The target is a SnoaL-like domain-containing protein.

Target sequence: MNTTESVLDHHLETFAEQDLTGVMEDYTDGSVVVTNMGTFRGREEIEGLFEDLFAEFADPEATITMDEQLTEGEFGYIIWHAETPENVYEFATDTFYIPDEIIEFQTFAGKVSPKD

Starting nanobody, numbered sequentially along the chain: QVQLVESGGGLVQAGGSLRLSCAASGRTLRIQAMGWYRQAPGKQRELVAAIRRKGRTEYGDFVKGRFTISRGNAKNTVYLQMNSLSVEDTAVYYCAASRTLNGAKRKYTDDHMSYWGQGTQVTVSS

Here is the predicted structure of the unmutated complex.
Amino acid sequence: MNTTESVLDHHLETFAEQDLTGVMEDYTDGSVVVTNMGTFRGREEIEGLFEDLFAEFADPEATITMDEQLTEGEFGYIIWHAETPENVYEFATDTFYIPDEIIEFQTFAGKVSPKD
Amino acid sequence: QVQLVESGGGLVQAGGSLRLSCAASGRTLRIQAMGWYRQAPGKQRELVAAIRRKGRTEYGDFVKGRFTISRGNAKNTVYLQMNSLSVEDTAVYYCAASRTLNGAKRKYTDDHMSYWGQGTQVTVSS
Repeated sequence: MNTTESVLDHHLETFAEQDLTGVMEDYTDGSVVVTNMGTFRGREEIEGLFEDLFAEFADPEATITMDEQLTEGEFGYIIWHAETPENVYEFATDTFYIPDEIIEFQTFAGKVSPKD
Repeated sequence: QVQLVESGGGLVQAGGSLRLSCAASGRTLRIQAMGWYRQAPGKQRELVAAIRRKGRTEYGDFVKGRFTISRGNAKNTVYLQMNSLSVEDTAVYYCAASRTLNGAKRKYTDDHMSYWGQGTQVTVSS
């Protein structure tokens, strides 16, 4: 398993455990996460993003299903879907640029439908 | 998509051992966990063992240290070493694989499994 695969697996593992300290190990003040709902720059903004996501995904009824997971060179790529009590994530994808042992740049795009 | 093929079942005397194998093929990079379930006639299917991509394992309570799940070098093959077998272990053993991403505190259940093998019979004689 190469460094890019190892960082991607760590990211998914810490997300699945809602481990905020753990997930933030993979970001620095230079990291950027661009989403279809906003851009988060540096550790403080990215930590806020994960605080909100972990509050939603810690619910015991939340499920996450991986539809695709791969690496290509220093890039990671996932496709996934999920359901929580608050939302249906009908389709989601992330691309990660992991040139070293950190996530330097990440995109997220998702079709998220609120539940009522 | 993903195909699972079991092997290694058969007839063994009580106290004996068997090693089951399961080979996954197809789009296996999406698999987050693999495992073994068993079903005896008239009984509900129950978890025997599961192993995650990063190697964390879990076992059904009835295993009591007698069985060990492990992963082959290629990571698309899992093994179940079954020791100290008794007649109560007679069942069809199914390989299963999950796309569900669970944290360490959430155990894998039947509902999490996306793919199932055809099953291999294990028969333990007294």

All structures and outcomes described here are computed predictions, not experimental measurements.

The first step is Thr100Pro, in the binder's CDR3, and the modelled interface after it is far less stable. Thr100 only grazes target Ile64 and Thr65, and the proline variant cannot be placed reliably on the target. The flanking binder residues, Arg99 and Leu101, hydrogen-bond backbone to backbone with a target strand at Met66 and Ile64, so proline may distort a stretch that needs to lie extended. The starting nanobody remains the working design.

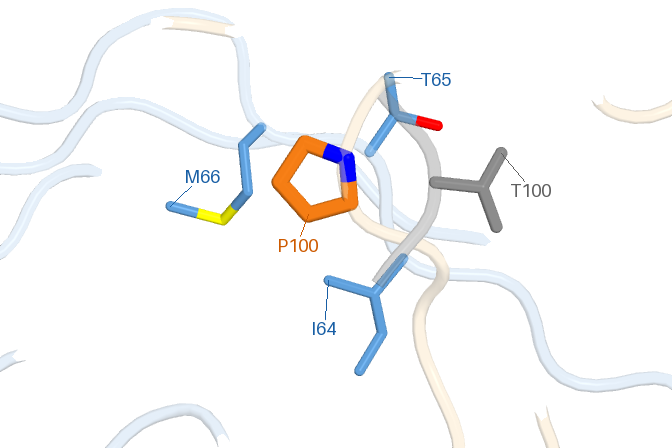
Thr100Pro laid onto the earlier design's pose, with the old side chain in gray, the new one in orange, and target Ile64, Thr65 and Met66 in blue. Dashes in these pictures mark polar contacts in a single prediction; the discussion ignores those that don't recur across predictions.

Leu29Ser, in CDR1, is a predicted improvement. Leucine rests against target Leu70, whereas serine hydrogen-bonds to the backbone of target Gln69. A small polar group that can reach the strand's backbone seems to serve better here than a hydrophobic contact. Ser29 joins the working design.

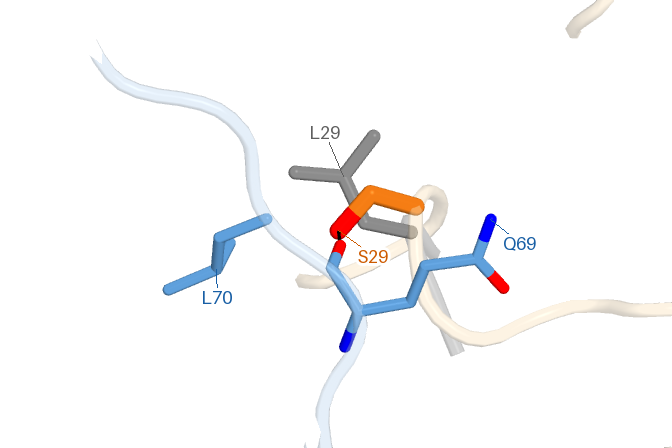
Leu29Ser beside target Gln69 and Leu70.

When Lys54Ser is introduced into CDR2, predicted binding improves. Lysine lies against Glu13 on the target helix and forms a salt bridge with it, while serine makes a hydrogen bond to the same residue. Elsewhere, binder Ser29 gains hydrogen bonds to target Glu68 and, backbone to backbone, to Gln69. Binder Arg53 also bonds to Gln69, and binder Arg30 loses its salt bridge to Glu68. The benefit may come from this wider adjustment as much as from the serine itself. Ser54 is carried forward.

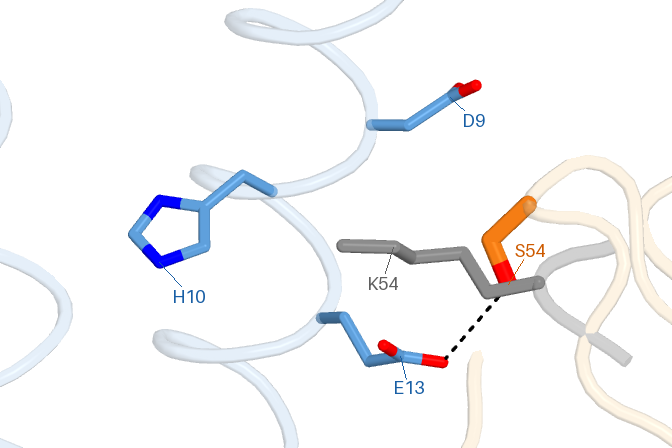
Lys54Ser with target Asp9, His10 and Glu13.

Relative to the working design, Gly103Ala in CDR3 is predicted to bind worse. Glycine sits lightly against target Glu13, Ala16 and Glu17, and alanine finds no lasting contact. Binder Lys105 loses its packing and backbone hydrogen bond with target Glu17, although binder Arg53 gains a salt bridge to target Glu5. Even a methyl group appears to disturb how this loop meets the helix, and Gly103 stays.

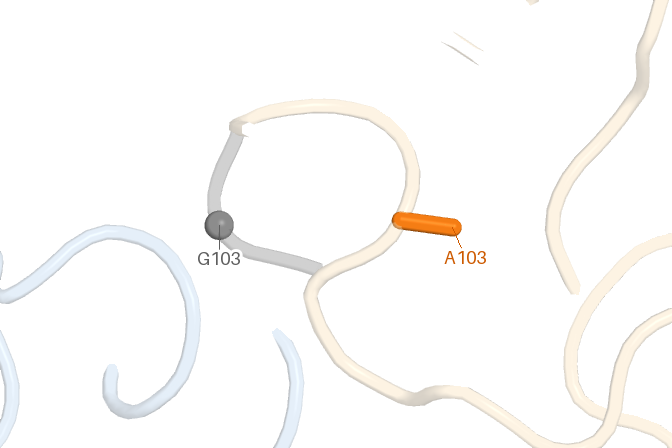
Gly103Ala, with the old binder laid onto the new pose and no target residue near enough to draw.

Given Lys105Arg, also in CDR3, the variant is expected to roughly equal the working design in binding. Both residues lie against target Glu17 and hydrogen-bond to it through their backbone, and arginine adds a salt bridge. The shared contacts may matter more than the added charge pairing. Lys105 is retained.

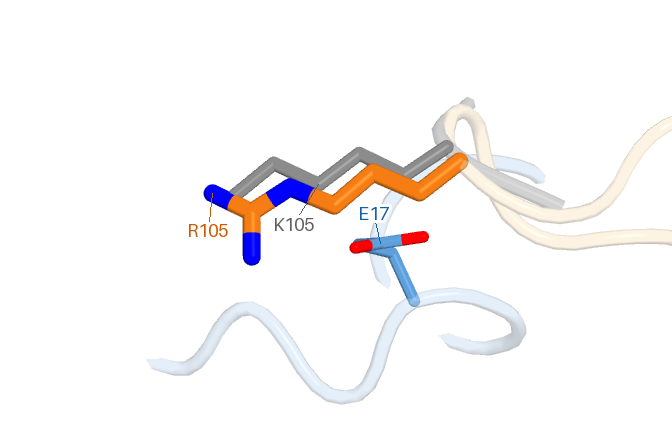
Lys105Arg next to target Glu17.

After Arg99Ile in CDR3, the modelled interface is about as stable as before. Isoleucine gives up the salt bridge to target Asp67 and a hydrogen bond to the backbone of Met66, but keeps the packing against Thr65 and the backbone pairing with Met66. Contacts also shift around target Glu68 and Gln69, and binder Arg53 picks up a salt bridge to target Glu5. Isoleucine suits extended backbones, so preserved strand pairing could explain the tolerance. The mutation is not adopted.

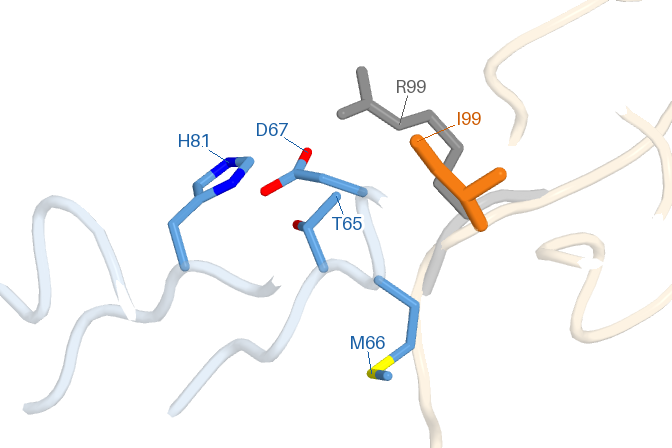
Arg99Ile with target Thr65, Met66, Asp67 and His81.

Leu101Phe, in CDR3, is a large predicted impairment. Leucine nestles among target Leu12 and Ala16 on the helix and Ile64 and Met66 on the strand, while its backbone pairs with Ile64. The phenylalanine variant has no dependable pose, so its contacts cannot be read. The ring is plausibly too bulky for this hydrophobic pocket, and the mutation is dropped.

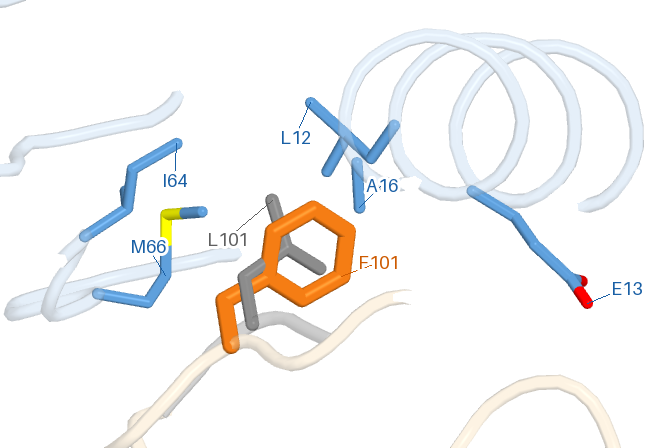
Leu101Phe with target Leu12, Glu13, Ala16, Ile64 and Met66.

When Leu101Ile is introduced instead, predicted binding declines sharply. Isoleucine still touches target Leu12, Ala16 and Met66 and keeps the backbone bond to Ile64, but no longer packs against that residue. It matches leucine in size and branches closer to the backbone. Together with the phenylalanine result, this suggests that the pocket selects for shape as well as hydrophobicity. Leu101 stays.

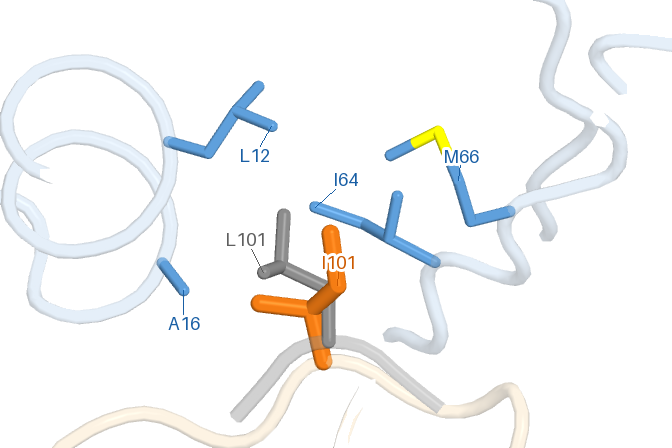
Leu101Ile among target Leu12, Ala16, Ile64 and Met66.

Compared with the working design, Gly103Arg in CDR3 is predicted to bind worse. In place of glycine's light touch on the helix, arginine hydrogen-bonds to target Gln18 and the backbone of Phe57 and Ala58. Binder Ser29 loses its bonds to target Glu68 and Gln69, and binder Arg53 its bond to Gln69, while binder Arg30 regains the Glu68 salt bridge. Accommodating the long side chain may shift the nanobody at the expense of distant contacts. The mutation is set aside.

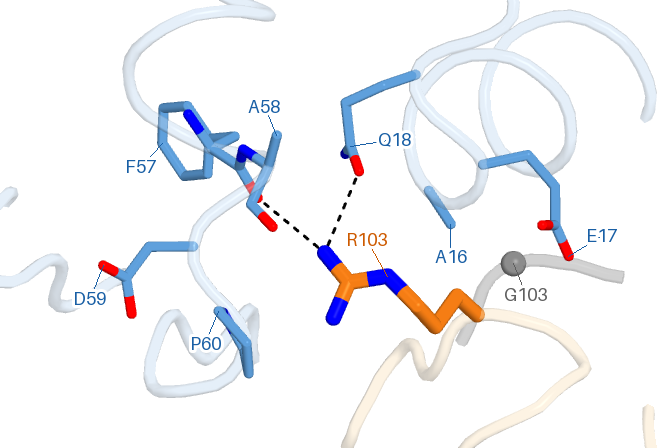
Gly103Arg with target Ala16 to Gln18 and Phe57 to Pro60.

Given Gly103Lys, the variant is expected to fall short of the working design. Lysine reaches target Gln18 with a hydrogen bond that glycine lacks. However, binder Leu101 loses its packing against target Met66, binder Arg99 loses a hydrogen bond to that residue's backbone, and binder Ser29 no longer pairs with the backbone of target Gln69. The local gain seems to cost contacts along the strand, and glycine is kept.

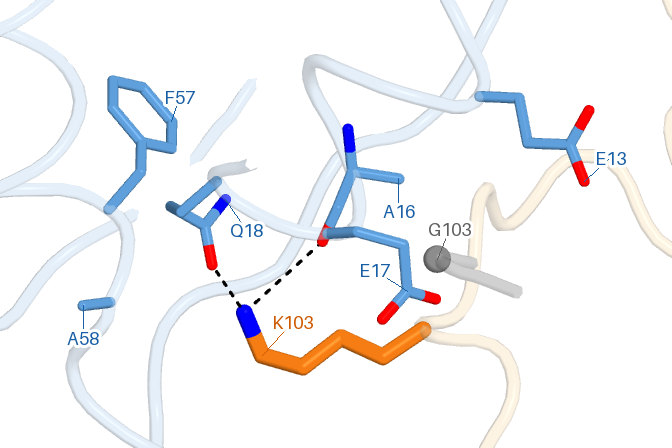
Gly103Lys with target Glu13, Ala16, Glu17, Gln18, Phe57 and Ala58.

The interface after Arg56Pro, in CDR2, is computed to be about as stable as before. Arginine forms a salt bridge with target Glu13, which proline only brushes, and binder Arg53 loses its hydrogen bond to target Gln69. The bridge apparently contributes little, as is common for charge pairs that compete with water. The working design keeps Arg56.

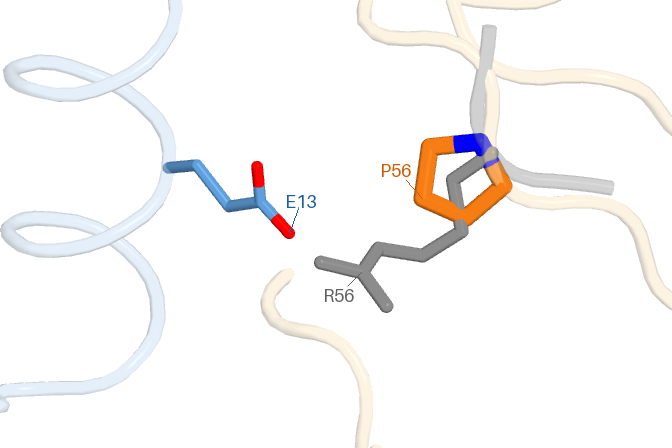
Arg56Pro beside target Glu13.

Arg30Ser, in CDR1, comes out as a predicted improvement. Arginine lies against target Asp67 and hydrogen-bonds to its backbone, and serine keeps only the packing. Hydrogen bonds from binder Ser54 to target Glu13 and from binder Arg99 to the backbone of target Met66 also disappear, though the strand pairing persists. These losses do not explain the gain. Ser30 enters the working design.

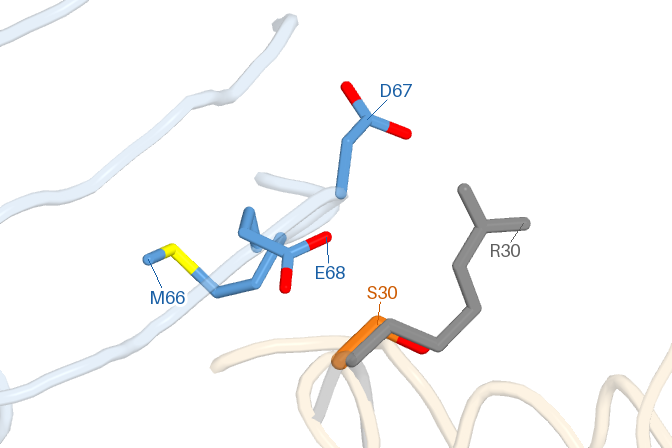
Arg30Ser with target Met66, Asp67 and Glu68.

When Thr100Ile is introduced into CDR3, predicted binding holds steady. Threonine here just skims target Ile64, and isoleucine makes similarly faint contact with Thr63, Ile64 and Thr65. Binder Ser54 recovers its bond to target Glu13. Threonine and isoleucine both favor extended strands, unlike proline, which supports the idea that this position mainly sets backbone shape. Thr100 is retained.

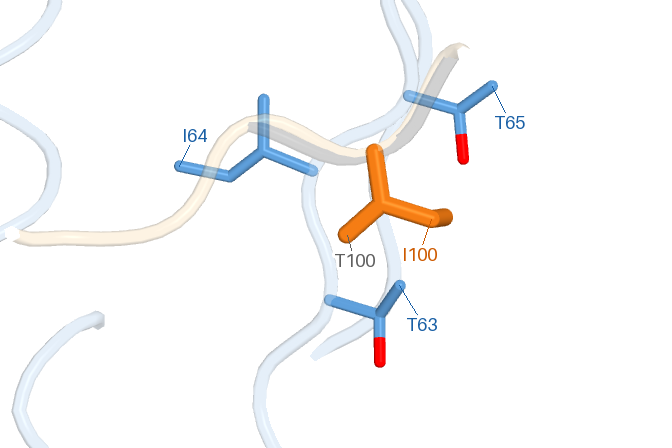
Thr100Ile alongside target Thr63, Ile64 and Thr65.

Relative to the working design, Gly103Ile in CDR3 is predicted to bind worse. Where glycine grazes the helix, isoleucine settles against target Ala62, Thr63 and Ile64. Binder Ala104 and Lys105 lose their backbone hydrogen bonds to target Glu17. A new backbone bond from Ala104 to target Ala16 and a salt bridge from binder Arg56 to Glu17 apparently do not compensate. Small, charged and hydrophobic replacements all fall short, suggesting that the loop needs glycine's compactness or backbone freedom. Gly103 stays.

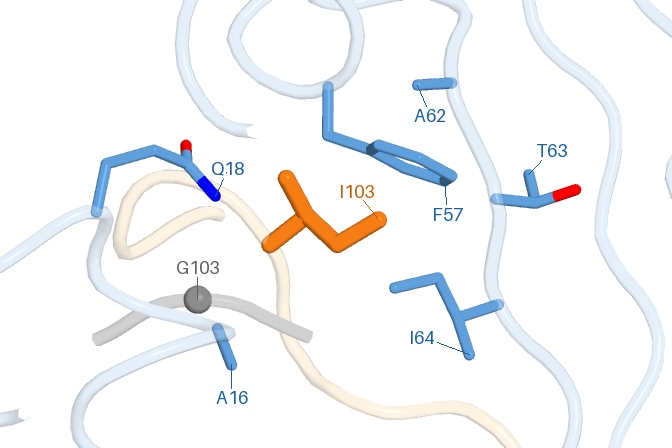
Gly103Ile, with the old binder laid onto the new pose, near target Ala16, Gln18, Phe57, Ala62, Thr63 and Ile64.

Given Ala104Pro in CDR3, the variant is expected to bind about as well as the working design. Alanine touches target Glu13 and hydrogen-bonds to Glu17 through its backbone. Proline, which has no amide hydrogen to donate, packs against Glu17 instead, and binder Ser54 regains its bond to Glu13. The exchanges seem to balance, and Ala104 is kept.

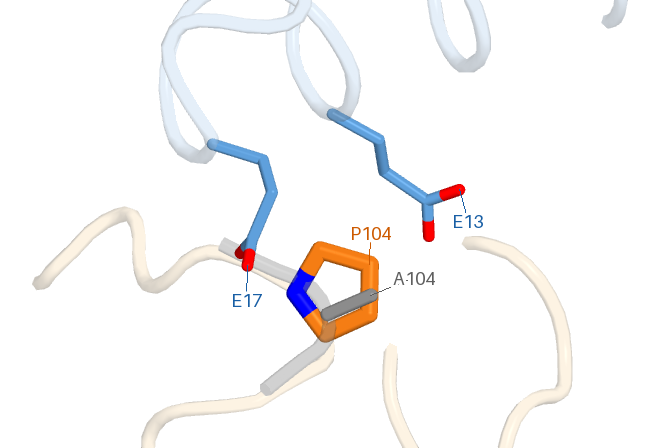
Ala104Pro with target Glu13 and Glu17.

The best design in the series carries Leu29Ser, Arg30Ser and Lys54Ser. Its interface is modelled with confidence, and it is predicted to bind far better than the starting nanobody.

Final sequence: QVQLVESGGGLVQAGGSLRLSCAASGRTSSIQAMGWYRQAPGKQRELVAAIRRSGRTEYGDFVKGRFTISRGNAKNTVYLQMNSLSVEDTAVYYCAASRTLNGAKRKYTDDHMSYWGQGTQVTVSS

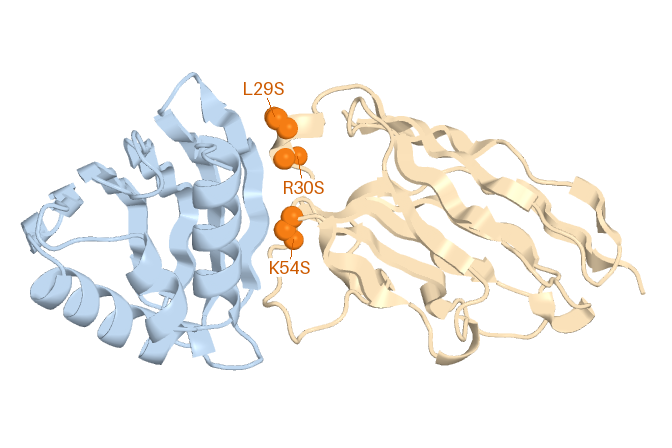
The whole final complex, with the target in pale blue, the binder in pale orange, and the side chains of Ser29, Ser30 and Ser54 as orange spheres.

The predictions favor a binder whose CDR3 pairs with the target strand at Ile64 and Met66 and places Leu101 in the pocket those residues form with Leu12 and Ala16. Binder positions 99 and 100 accept side chains compatible with a strand, including isoleucine at either. Position 103 does best as glycine, with the backbone of binder residues 104 and 105 meeting target Glu17, and proline at 104 or arginine at 105 is tolerated.

Around this core, the predictions favor small polar serines at binder positions 29, 30 and 54. Binder Arg27, Arg53 and framework Lys75 pair with target Glu68, Asp9 and Glu5 respectively, binder Gln32 contacts target Met66 and Gln69, and binder Arg106 bonds to the backbone of target Pro60, though no step tests these positions. Although the site is acidic, salt bridges are a poor guide to predicted binding: adding one at binder position 105 or removing one at 56 or 99 changes little. The mutations to avoid are proline at 100, an aromatic or beta-branched replacement for Leu101, and an added side chain at 103.